Designing a minibinder against a DUF6966 domain-containing protein

The target is a DUF6966 domain-containing protein from Pseudomonas. All structures and binding effects described here are computed; none has been measured.

Target sequence: MTFDVENSRAIRDVASQMIILLIDGGAGEWGRTLVLQVRNLDSDPESVASNILSMYSGMGSLNDVVLSKDGKILKKENDNLDDLRERLYQLCL
Starting binder sequence: NEELLERKAERYARYMRKRRKIFRKFVERKLEIREAFEEAGGGASPEDLRRALAALMEDFLDAIEELEAEFAAELEEDEEEERRLRQ

Structure prediction before any mutation:
Amino acid sequence: MTFDVENSRAIRDVASQMIILLIDGGAGEWGRTLVLQVRNLDSDPESVASNILSMYSGMGSLNDVVLSKDGKILKKENDNLDDLRERLYQLCL
Amino acid sequence: NEELLERKAERYARYMRKRRKIFRKFVERKLEIREAFEEAGGGASPEDLRRALAALMEDFLDAIEELEAEFAAELEEDEEEERRLRQ
């Protein structure tokens, strides 16, 4: 599949929103992993997409992250992450 | 077959959504259990906390196992249909 500028822009936009949610919601290690991928997006977009897809693999992966703060589930933030996570997966296919 | 590939992709997406819900419920219940034991202020023993968390883990693993079986059965259905169409 040919990777274009609009797809890279969409990936960056979605991933950037996810990074904020992950850092603020107690999943900063996943947030940093995505920062590293976004950094490489301009130079190697197909590799970045492949790497992001692999982050959904396996039990306890990015797919399974649950955001919480001060011992409480962040309901709205987790709903937002669900939407972004699904969109990011589709963009990287 | 493009239609079959799209169906498999949709099954995987549904599986991922269901898995996220199971993880979310697990974390929510875990935090609730821990908070309840902190609020009890020594009225509940460490053994009671451990037992409650173990029961939660068992429920979580059962839910995951059921989801994995459902997904595997759906994929087997698709693979059998694919074999039939090639004959």
């Amino acid at each position: 599949m040919t990777f274009d500028v609009e797809n890279s822009r969409a990936i960056r936009d979605v991933a950037s929103q996810m990074i904020i949610l992950l850092i603020d919601g107690g999943a900063g290690e996943w947030g940093r992993t995505l920062v590293l991928q976004v950094r490489n997006l301009d130079s190697d977009p197909e590799s970045v997409a492949s790497n992001i897809l692999s982050m959904y693999s396996g039990m306890g992966s990015l797919n399974d992250v649950v955001l919480s703060k001060d011992g409480k589930i962040l309901k709205k933030e987790n709903d937002n992450l669900d939407d972004l996570r699904e969109r990011l997966y589709q963009l990287c296919l | 077959n493009e239609e079959l590939l799209e169906r498999k992709a949709e099954r995987y997406a549904r599986y991922m959504r269901k898995r996220r819900k199971i993880f979310r419920k697990f974390v929510e219940r875990k935090l609730e259990i821990r908070e309840a034991f902190e609020e009890a202020g020594g009225g509940a023993s460490p053994e009671d906390l451990r037992r409650a968390l173990a029961a939660l883990m068992e429920d979580f693993l059962d839910a995951i196992e059921e989801l994995e079986a459902e997904f595997a059965a759906e994929l087997e259905e698709d693979e059998e249909e694919e074999r039939r169409l090639r004959q």

1. Problem: The first parent sequence, meaning the best design so far, is the starting binder. What happens when it takes the mutations F23Y/E28Q/E68D, the first two in helix 1 and the third in helix 2?
Solution: The set is computed to be strongly unfavorable. In the parent, F23 packs against the target's M59 and D64, and E28 against its I73, while E68 has no steady contact. The mutant gives no reliable pose, so its new contacts cannot be read. Tyrosine's added hydroxyl may suit the spot beside M59 poorly, but the three changes are not separated. The parent stays.

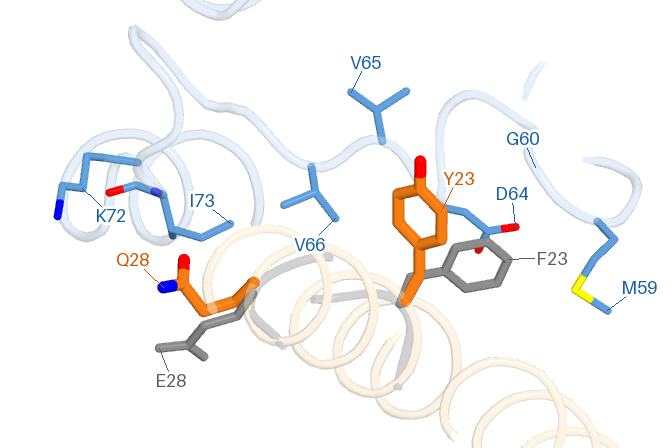
Close-up of F23Y and E28Q laid onto the parent's pose, near the target's M59, D64 and I73, with old side chains gray, new ones orange and target residues blue. These views use one predicted model apiece and draw its polar contacts as dashes; the text counts only contacts that most of the models share.

2. Problem: Helix 1 now receives R17E/R20K/L31Y. How does the parent sequence respond to a reversed charge, a swapped positive charge and a new aromatic ring?
Solution: Computed binding goes down sharply, and the parent is kept. There, R17 forms a salt bridge with the target's E86. R20 bridges D82 and E86 and hydrogen-bonds to N63, despite sitting close to the like-charged R85. L31 lies against G71, K72 and I73. No dependable pose replaces this arrangement. A likely contributor is E17, whose negative charge would face the negative E86.

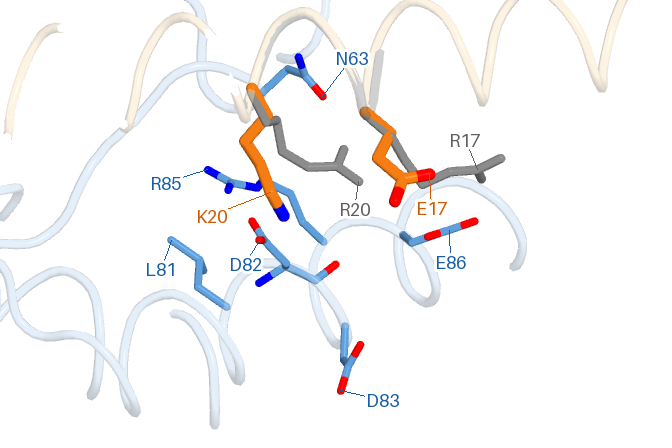
Close-up of R20K and R17E laid onto the parent's pose, with the target's N63, D82, R85 and E86.

3. Problem: What do A9T/M16L/L31F, spread along helix 1, do to the parent sequence?
Solution: Together they are predicted to boost binding, so this version becomes the new parent sequence. L16 keeps everything M16 had: packing on the target's Y56, N63 and Y89, and a hydrogen bond from the binder's backbone to N63. T9 gains contact with L93, where A9 had no steady partner. F31 still covers G71, K72 and I73 and now reaches S68 too. The larger aromatic side chain at 31 plausibly helps, though the round does not isolate it.

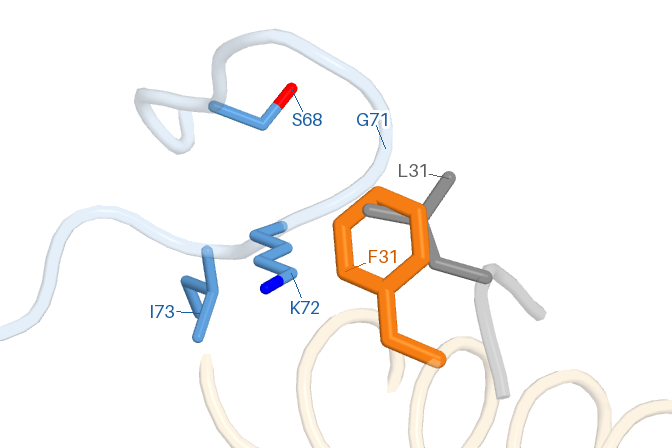
Close-up of L31F beside the target's S68, G71, K72 and I73.

4. Problem: Can helix 1 of the new parent sequence accept R20V/R24I/E28A, which replace three charged side chains with nonpolar ones?
Solution: The mutations are expected to reduce affinity greatly, and they are not carried forward. In the parent, R20 bridges the target's D82 and E86, while R24 bridges D79 and D82 and hydrogen-bonds through its side chain to the backbone of K75. E28 rests on I73. The mutant's pose is too uncertain to interpret. Valine and isoleucine carry no charge, so losing the pairing with these acids probably matters.

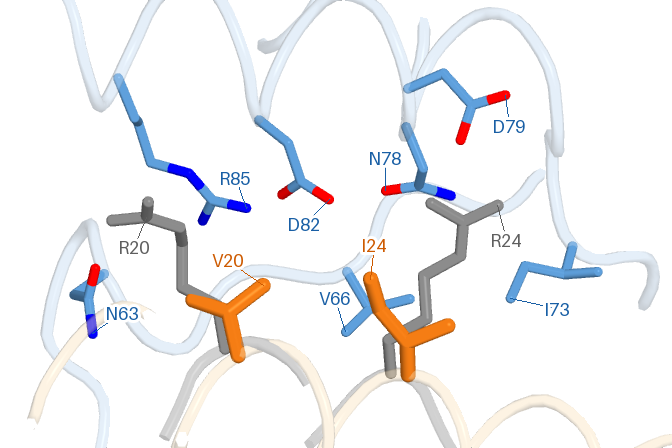
Close-up of R20V and R24I laid onto the parent's pose, with the target's N63, N78, D79, D82 and R85.

5. Problem: What follows from L16E/R17L/F23I, a set that puts a charge at one helix 1 position and removes one from its neighbor?
Solution: This set is predicted to diminish binding by a large margin, leaving the parent sequence unchanged. L16 had packed on the target's Y56, N63 and Y89, R17 had paired with E86, and F23 had leaned on D64. None of these contacts can be confirmed in the mutant, which lacks a trustworthy pose. One plausible reason is that glutamate is a poor substitute for a nonpolar side chain between two tyrosines.

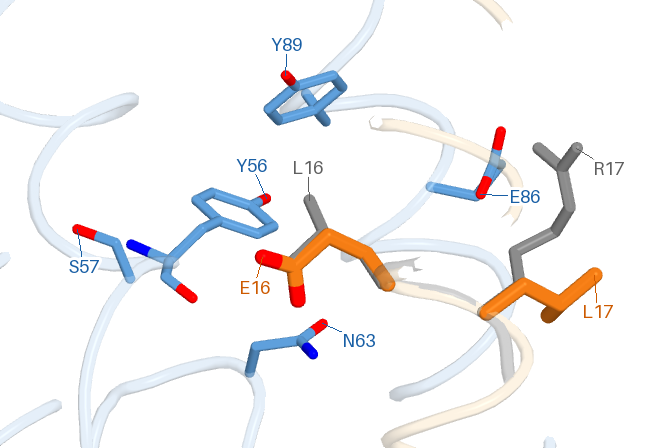
Close-up of L16E and R17L laid onto the parent's pose, with the target's Y56, N63, E86 and Y89.

6. Problem: Y12K/A13L/E28Q changes three more helix 1 positions. Does the parent sequence gain or lose?
Solution: It gains: the combination is computed to be favorable and becomes the new parent sequence. K12 still packs on the target's Y89, as Y12 did. A13 had only marginal contact with Y89 and Q90, whereas L13 packs firmly on both. Q28 keeps E28's place against I73. Elsewhere, V27 picks up I73 and T9 loses L93. The extra nonpolar surface of L13 is a reasonable explanation, but the three mutations arrive together and cannot be credited singly.

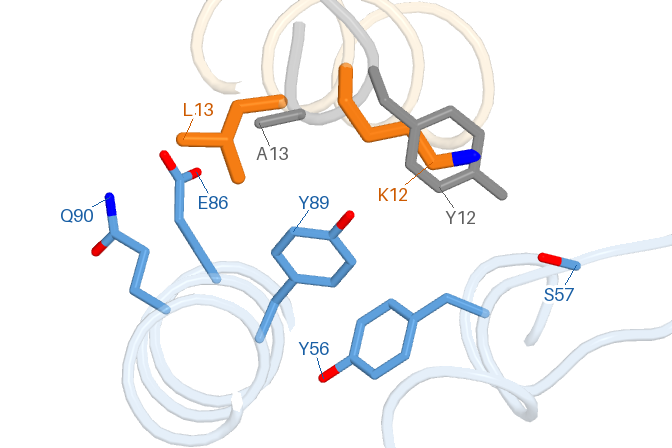
Close-up of A13L and Y12K near the target's Y56, E86, Y89 and Q90.

7. Problem: How does the parent sequence take K12V/L16V/R20T, three smaller side chains in helix 1?
Solution: Computed binding goes down by a wide margin, so K12, L16 and R20 all remain. Before the change, K12 and L16 both touch the target's Y89, with L16 also covering Y56 and N63. R20 hydrogen-bonds to N63 and bridges D82 and E86. The variant settles into no believable pose. Threonine cannot supply the positive charge of R20, which may account for part of the loss.

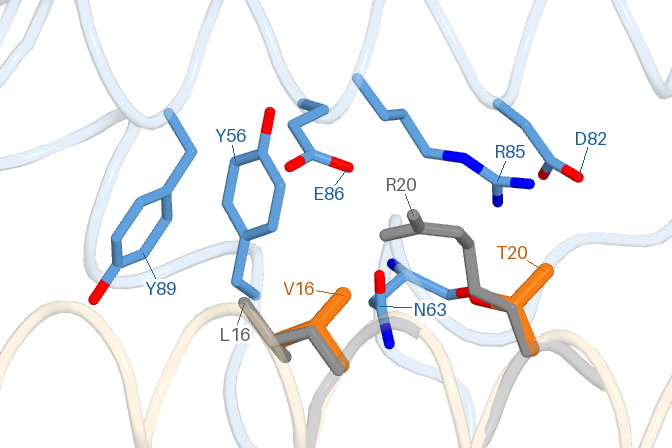
Close-up of R20T and L16V laid onto the parent's pose, with the target's Y56, N63, D82, E86 and Y89.

8. Problem: What is the effect of L13G/F23H/V27Q, which alters three nonpolar positions of helix 1?
Solution: The effect is expected to reduce affinity severely, and the parent sequence stands. Its L13 packs on the target's Y89 and Q90, F23 on M59 and D64, and V27 on V66 and I73. With the mutations in place, the binder's position is no longer predicted with confidence. All three replacements give up nonpolar surface, which probably weakens the grip on this side of the target, though their shares are unknown.

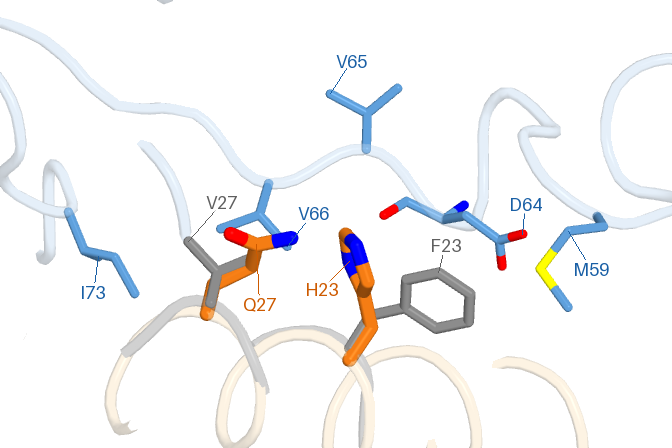
Close-up of F23H and V27Q laid onto the parent's pose, with the target's M59, D64, V66 and I73.

9. Problem: Does the parent sequence respond to A44V in a loop, joined by E66D/E76A in helix 2?
Solution: Hardly at all: computed binding stays about level, and the parent is retained. A44, E66 and E76 have no steady contact with the target, and neither do V44, D66 and A76. With nothing touched before or after, a near-neutral result is what one would expect.

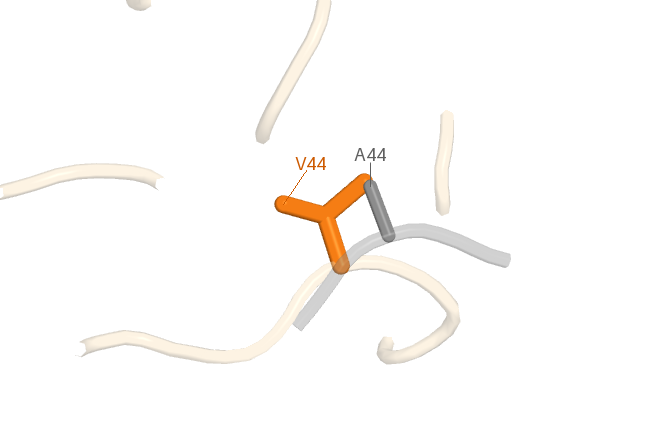
Close-up of A44V, with no target residue close enough to be drawn.

10. Problem: What if E38R, in helix 1, is combined with A55G/E58A in helix 2?
Solution: The set is predicted to leave binding roughly unchanged, and it is not adopted. None of the three original residues holds a steady contact with the target, and none of the replacements finds one. Even the charge reversal at 38 has little predicted effect here, presumably because no target residue lies near enough to feel it strongly.

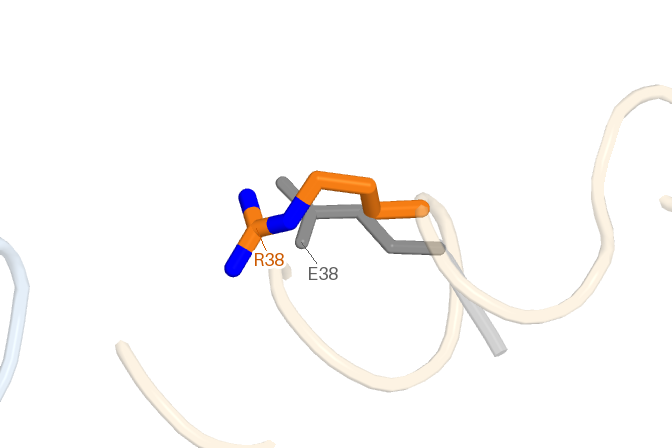
Close-up of E38R, with no target residue close enough to be drawn.

11. Problem: Can L16P/F23N/Q28F reshape helix 1 of the parent sequence to advantage?
Solution: No; the mutations are computed to be highly unfavorable, and the parent is kept. P16 retains the backbone hydrogen bond to the target's N63 and packing on Y89, but loses Y56. N23 hydrogen-bonds through its side chain to the backbone of D64, yet gives up M59. F28 adds V66 to its I73 contact, and L13 gains L93, while V27 loses I73. Proline generally fits badly inside a helix, so P16 is a plausible source of trouble, though not a proven one.

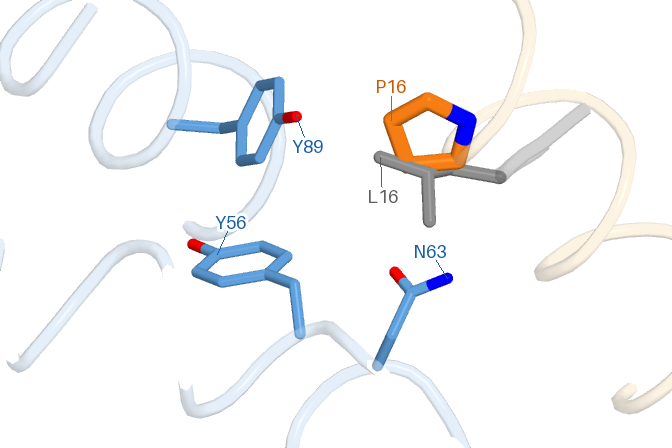
Close-up of L16P with the target's Y56, N63 and Y89.

12. Problem: How well does the parent sequence tolerate R19H/R24L/F31I, again all in helix 1?
Solution: Poorly: the trio is predicted to diminish binding heavily and is dropped. R19 had paired with the target's D64. R24 had bridged D79 and D82, hydrogen-bonded to the backbone of N78 and packed on V66. F31 had covered S68, G71, K72 and I73. The model commits to no clear replacement for these contacts. Leucine's lack of charge next to two aspartates is one likely cause.

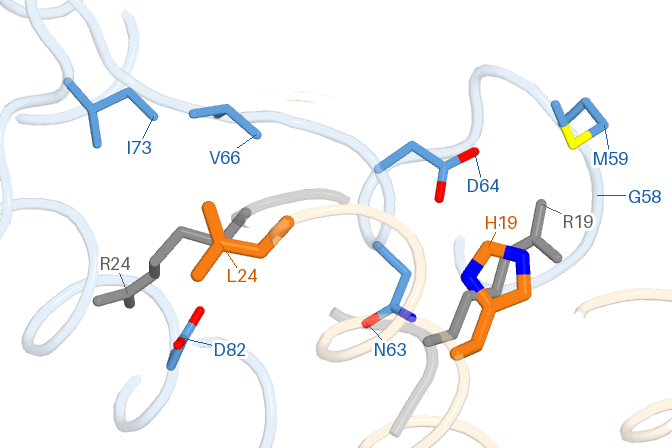
Close-up of R24L and R19H with the target's D64, V66 and D82.

13. Problem: What do R11H in helix 1, A44V in a loop and E74K in helix 2 do for the parent sequence?
Solution: Computed binding shows no real change, and the parent goes forward as it was. R11, A44 and E74 lack steady target contacts, as do H11, V44 and K74. The mutations alter charge at two positions, but apparently too far from the target to matter much.

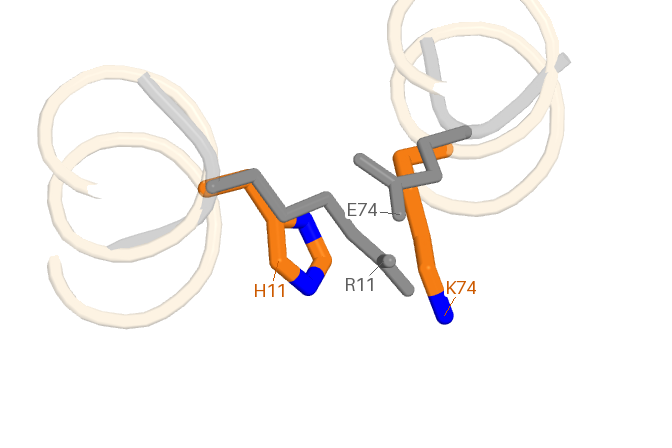
Close-up of R11H and E74K, with no target residue close enough to be drawn.

14. Problem: K12R/Q28H/F31M makes three substitutions along helix 1. Is this an improvement on the parent sequence?
Solution: It is expected to reduce affinity, clearly but less drastically than the sets that lose their pose, so the parent remains. R12 still packs on the target's Y89, and H28 still packs on I73. M31 holds G71, K72 and I73 but lets go of S68. Methionine lacks phenylalanine's aromatic ring, which might contribute, yet so small a shift in contacts does not fully explain the drop.

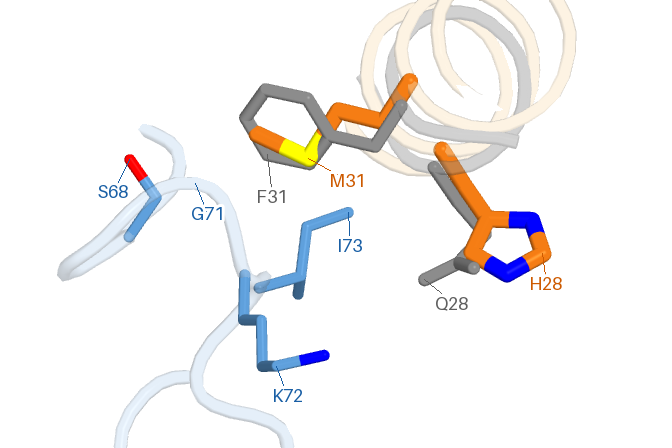
Close-up of F31M and Q28H with the target's S68, G71, K72 and I73.

15. Problem: What becomes of the parent sequence when helix 1 takes R19S/R20D/F23H?
Solution: Binding is predicted to diminish by a large amount, and the set is rejected. R19's salt bridge with the target's D64, R20's with D82 and E86, and F23's packing on M59 and D64 all belong to the parent. The mutant has no pose firm enough to show what succeeds them. D20 would bring a negative charge towards two negative residues, a probable source of repulsion.

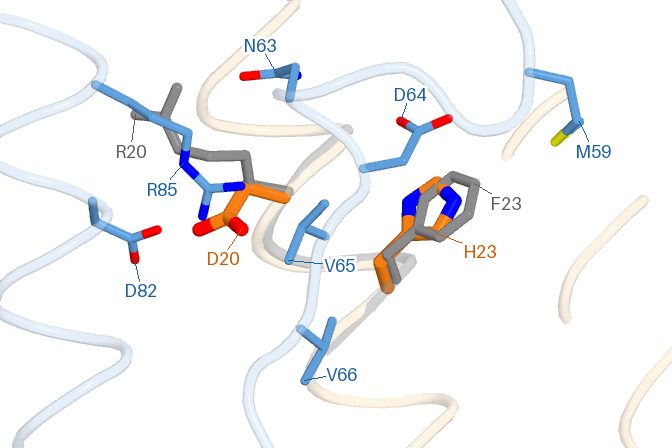
Close-up of R20D and F23H laid onto the parent's pose, with the target's M59, N63, D64 and D82.

16. Problem: Might polar but uncharged side chains serve in helix 1, as in R19N/R20Q, with Q28W added?
Solution: This version is computed to be very unfavorable, and the parent sequence is unchanged. R19 and R20 together engage the target's D64, D82 and E86 through salt bridges, and Q28 rests on I73. No confident picture of the mutant interface emerges. Asparagine and glutamine can hydrogen-bond but carry no positive charge, so they probably cannot make up for the arginines. The part played by W28 is unresolved.

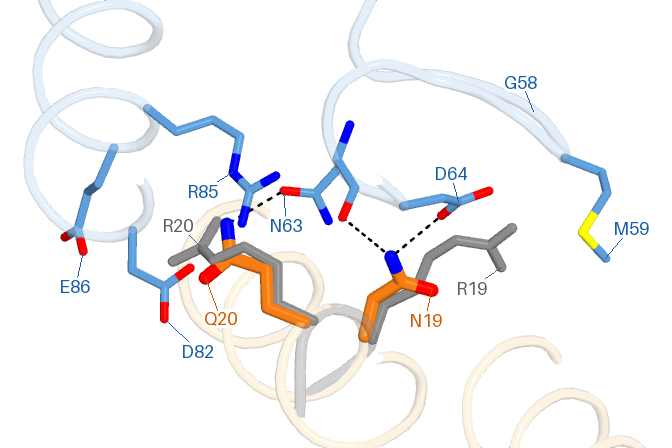
Close-up of R20Q and R19N with the target's N63, D64, D82 and E86.

17. Problem: What does the parent sequence do with R20W/R24L/F31D, which removes two positive charges from helix 1 and adds a negative one?
Solution: Computed binding falls steeply, so the mutations are discarded. In the parent, R20 and R24 both bridge the target's D82, with R20 also reaching E86 and R24 reaching D79. F31 packs on S68, G71, K72 and I73. The mutant's placement is unreliable. Tryptophan and leucine offer size without charge, which likely leaves the acidic residues unpaired.

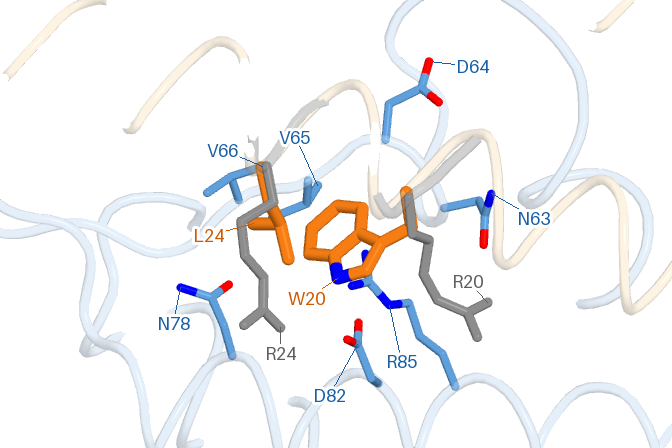
Close-up of R20W and R24L laid onto the parent's pose, with the target's N63, V66, N78 and D82.

18. Problem: How does the parent sequence fare with R19T/F23Y in helix 1 and S45T in a loop?
Solution: The set is predicted to diminish binding, plainly though not among the largest losses, and the parent stays. T19 gives up the salt bridge with the target's D64 and has only marginal contact with N63 and D64. Y23 gains a hydrogen bond to D64 and still packs on it, but loses M59. Residue 45 has no steady target contact either way. The missing charge at 19 may outweigh the new hydrogen bond.

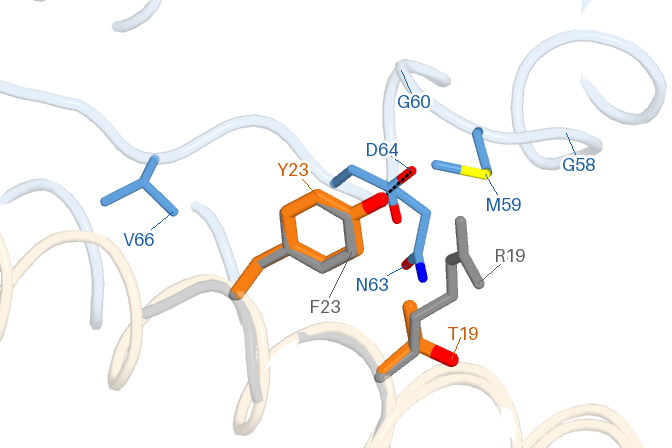
Close-up of F23Y and R19T with the target's M59, N63 and D64.

19. Problem: What if three helix 1 arginines go at once, through R17F/R20N/R24N?
Solution: Affinity is expected to drop greatly, and the parent sequence is kept. Its R17 bridges the target's E86, R20 bridges D82 and E86, and R24 bridges D79 and D82 while hydrogen-bonding to the backbone of N78. The altered binder yields no pose worth reading in detail. Three lost positive charges opposite this acidic surface offer a simple, if unproven, explanation.

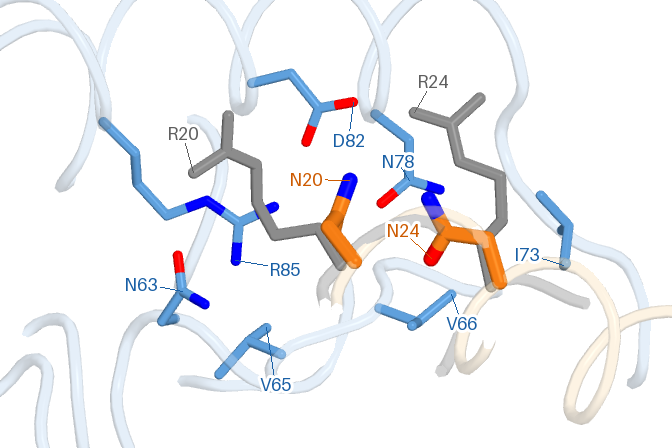
Close-up of R20N and R24N laid onto the parent's pose, with the target's N63, N78, D82 and R85.

The overall best is the parent sequence established in round 6, which differs from the start by A9T/Y12K/A13L/M16L/E28Q/L31F and is predicted to bind better than it.

Final binder sequence: NEELLERKTERKLRYLRKRRKIFRKFVQRKFEIREAFEEAGGGASPEDLRRALAALMEDFLDAIEELEAEFAAELEEDEEEERRLRQ

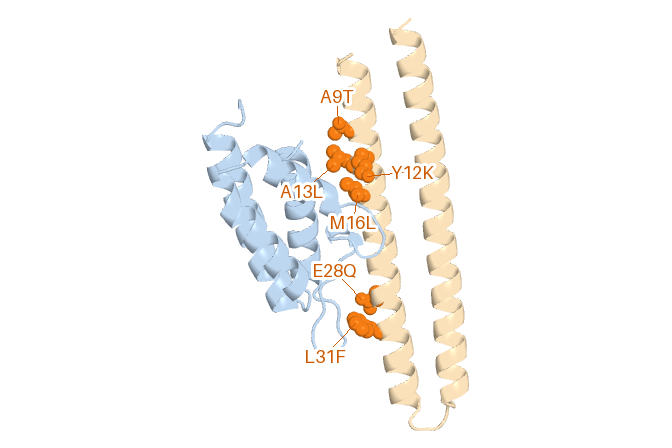
The whole final complex, with the target pale blue, the binder pale orange and the side chains that differ from the start shown as orange spheres.

Problem: What does this target want from a binder?
Solution: The predictions favor one helix that offers both positive charge and nonpolar surface. Arginines at 17, 19, 20 and 24 face the target's D64, D79, D82 and E86, and every set that replaces any of them is predicted to bind worse. That includes R20K, which keeps the charge but comes with R17E and L31Y, so lysine at 20 is not settled. Avoid negative or uncharged side chains at these four positions.

Between and beside them, the predictions favor nonpolar side chains: leucine at 13, leucine or methionine at 16, phenylalanine at 23 and valine at 27. These meet Y89, Y56, M59, V66 and I73. Glycine at 13, glutamate, valine or proline at 16, and polar replacements at 23 or 27 appear only in losing sets, as does isoleucine at 23. At 31, phenylalanine belongs to the best design and leucine to the start, while tyrosine, isoleucine, methionine and aspartate occur only in losing sets.

Positions 12 and 28 look more forgiving. Lysine at 12 and glutamine at 28 sit in the best design, although glutamine also appears in one failed set. Positions without target contact, such as 38, 44, 55, 58, 66, 74 and 76, seem nearly neutral and are poor places to seek affinity. Because mutations always come in threes, each single-residue lesson remains an inference.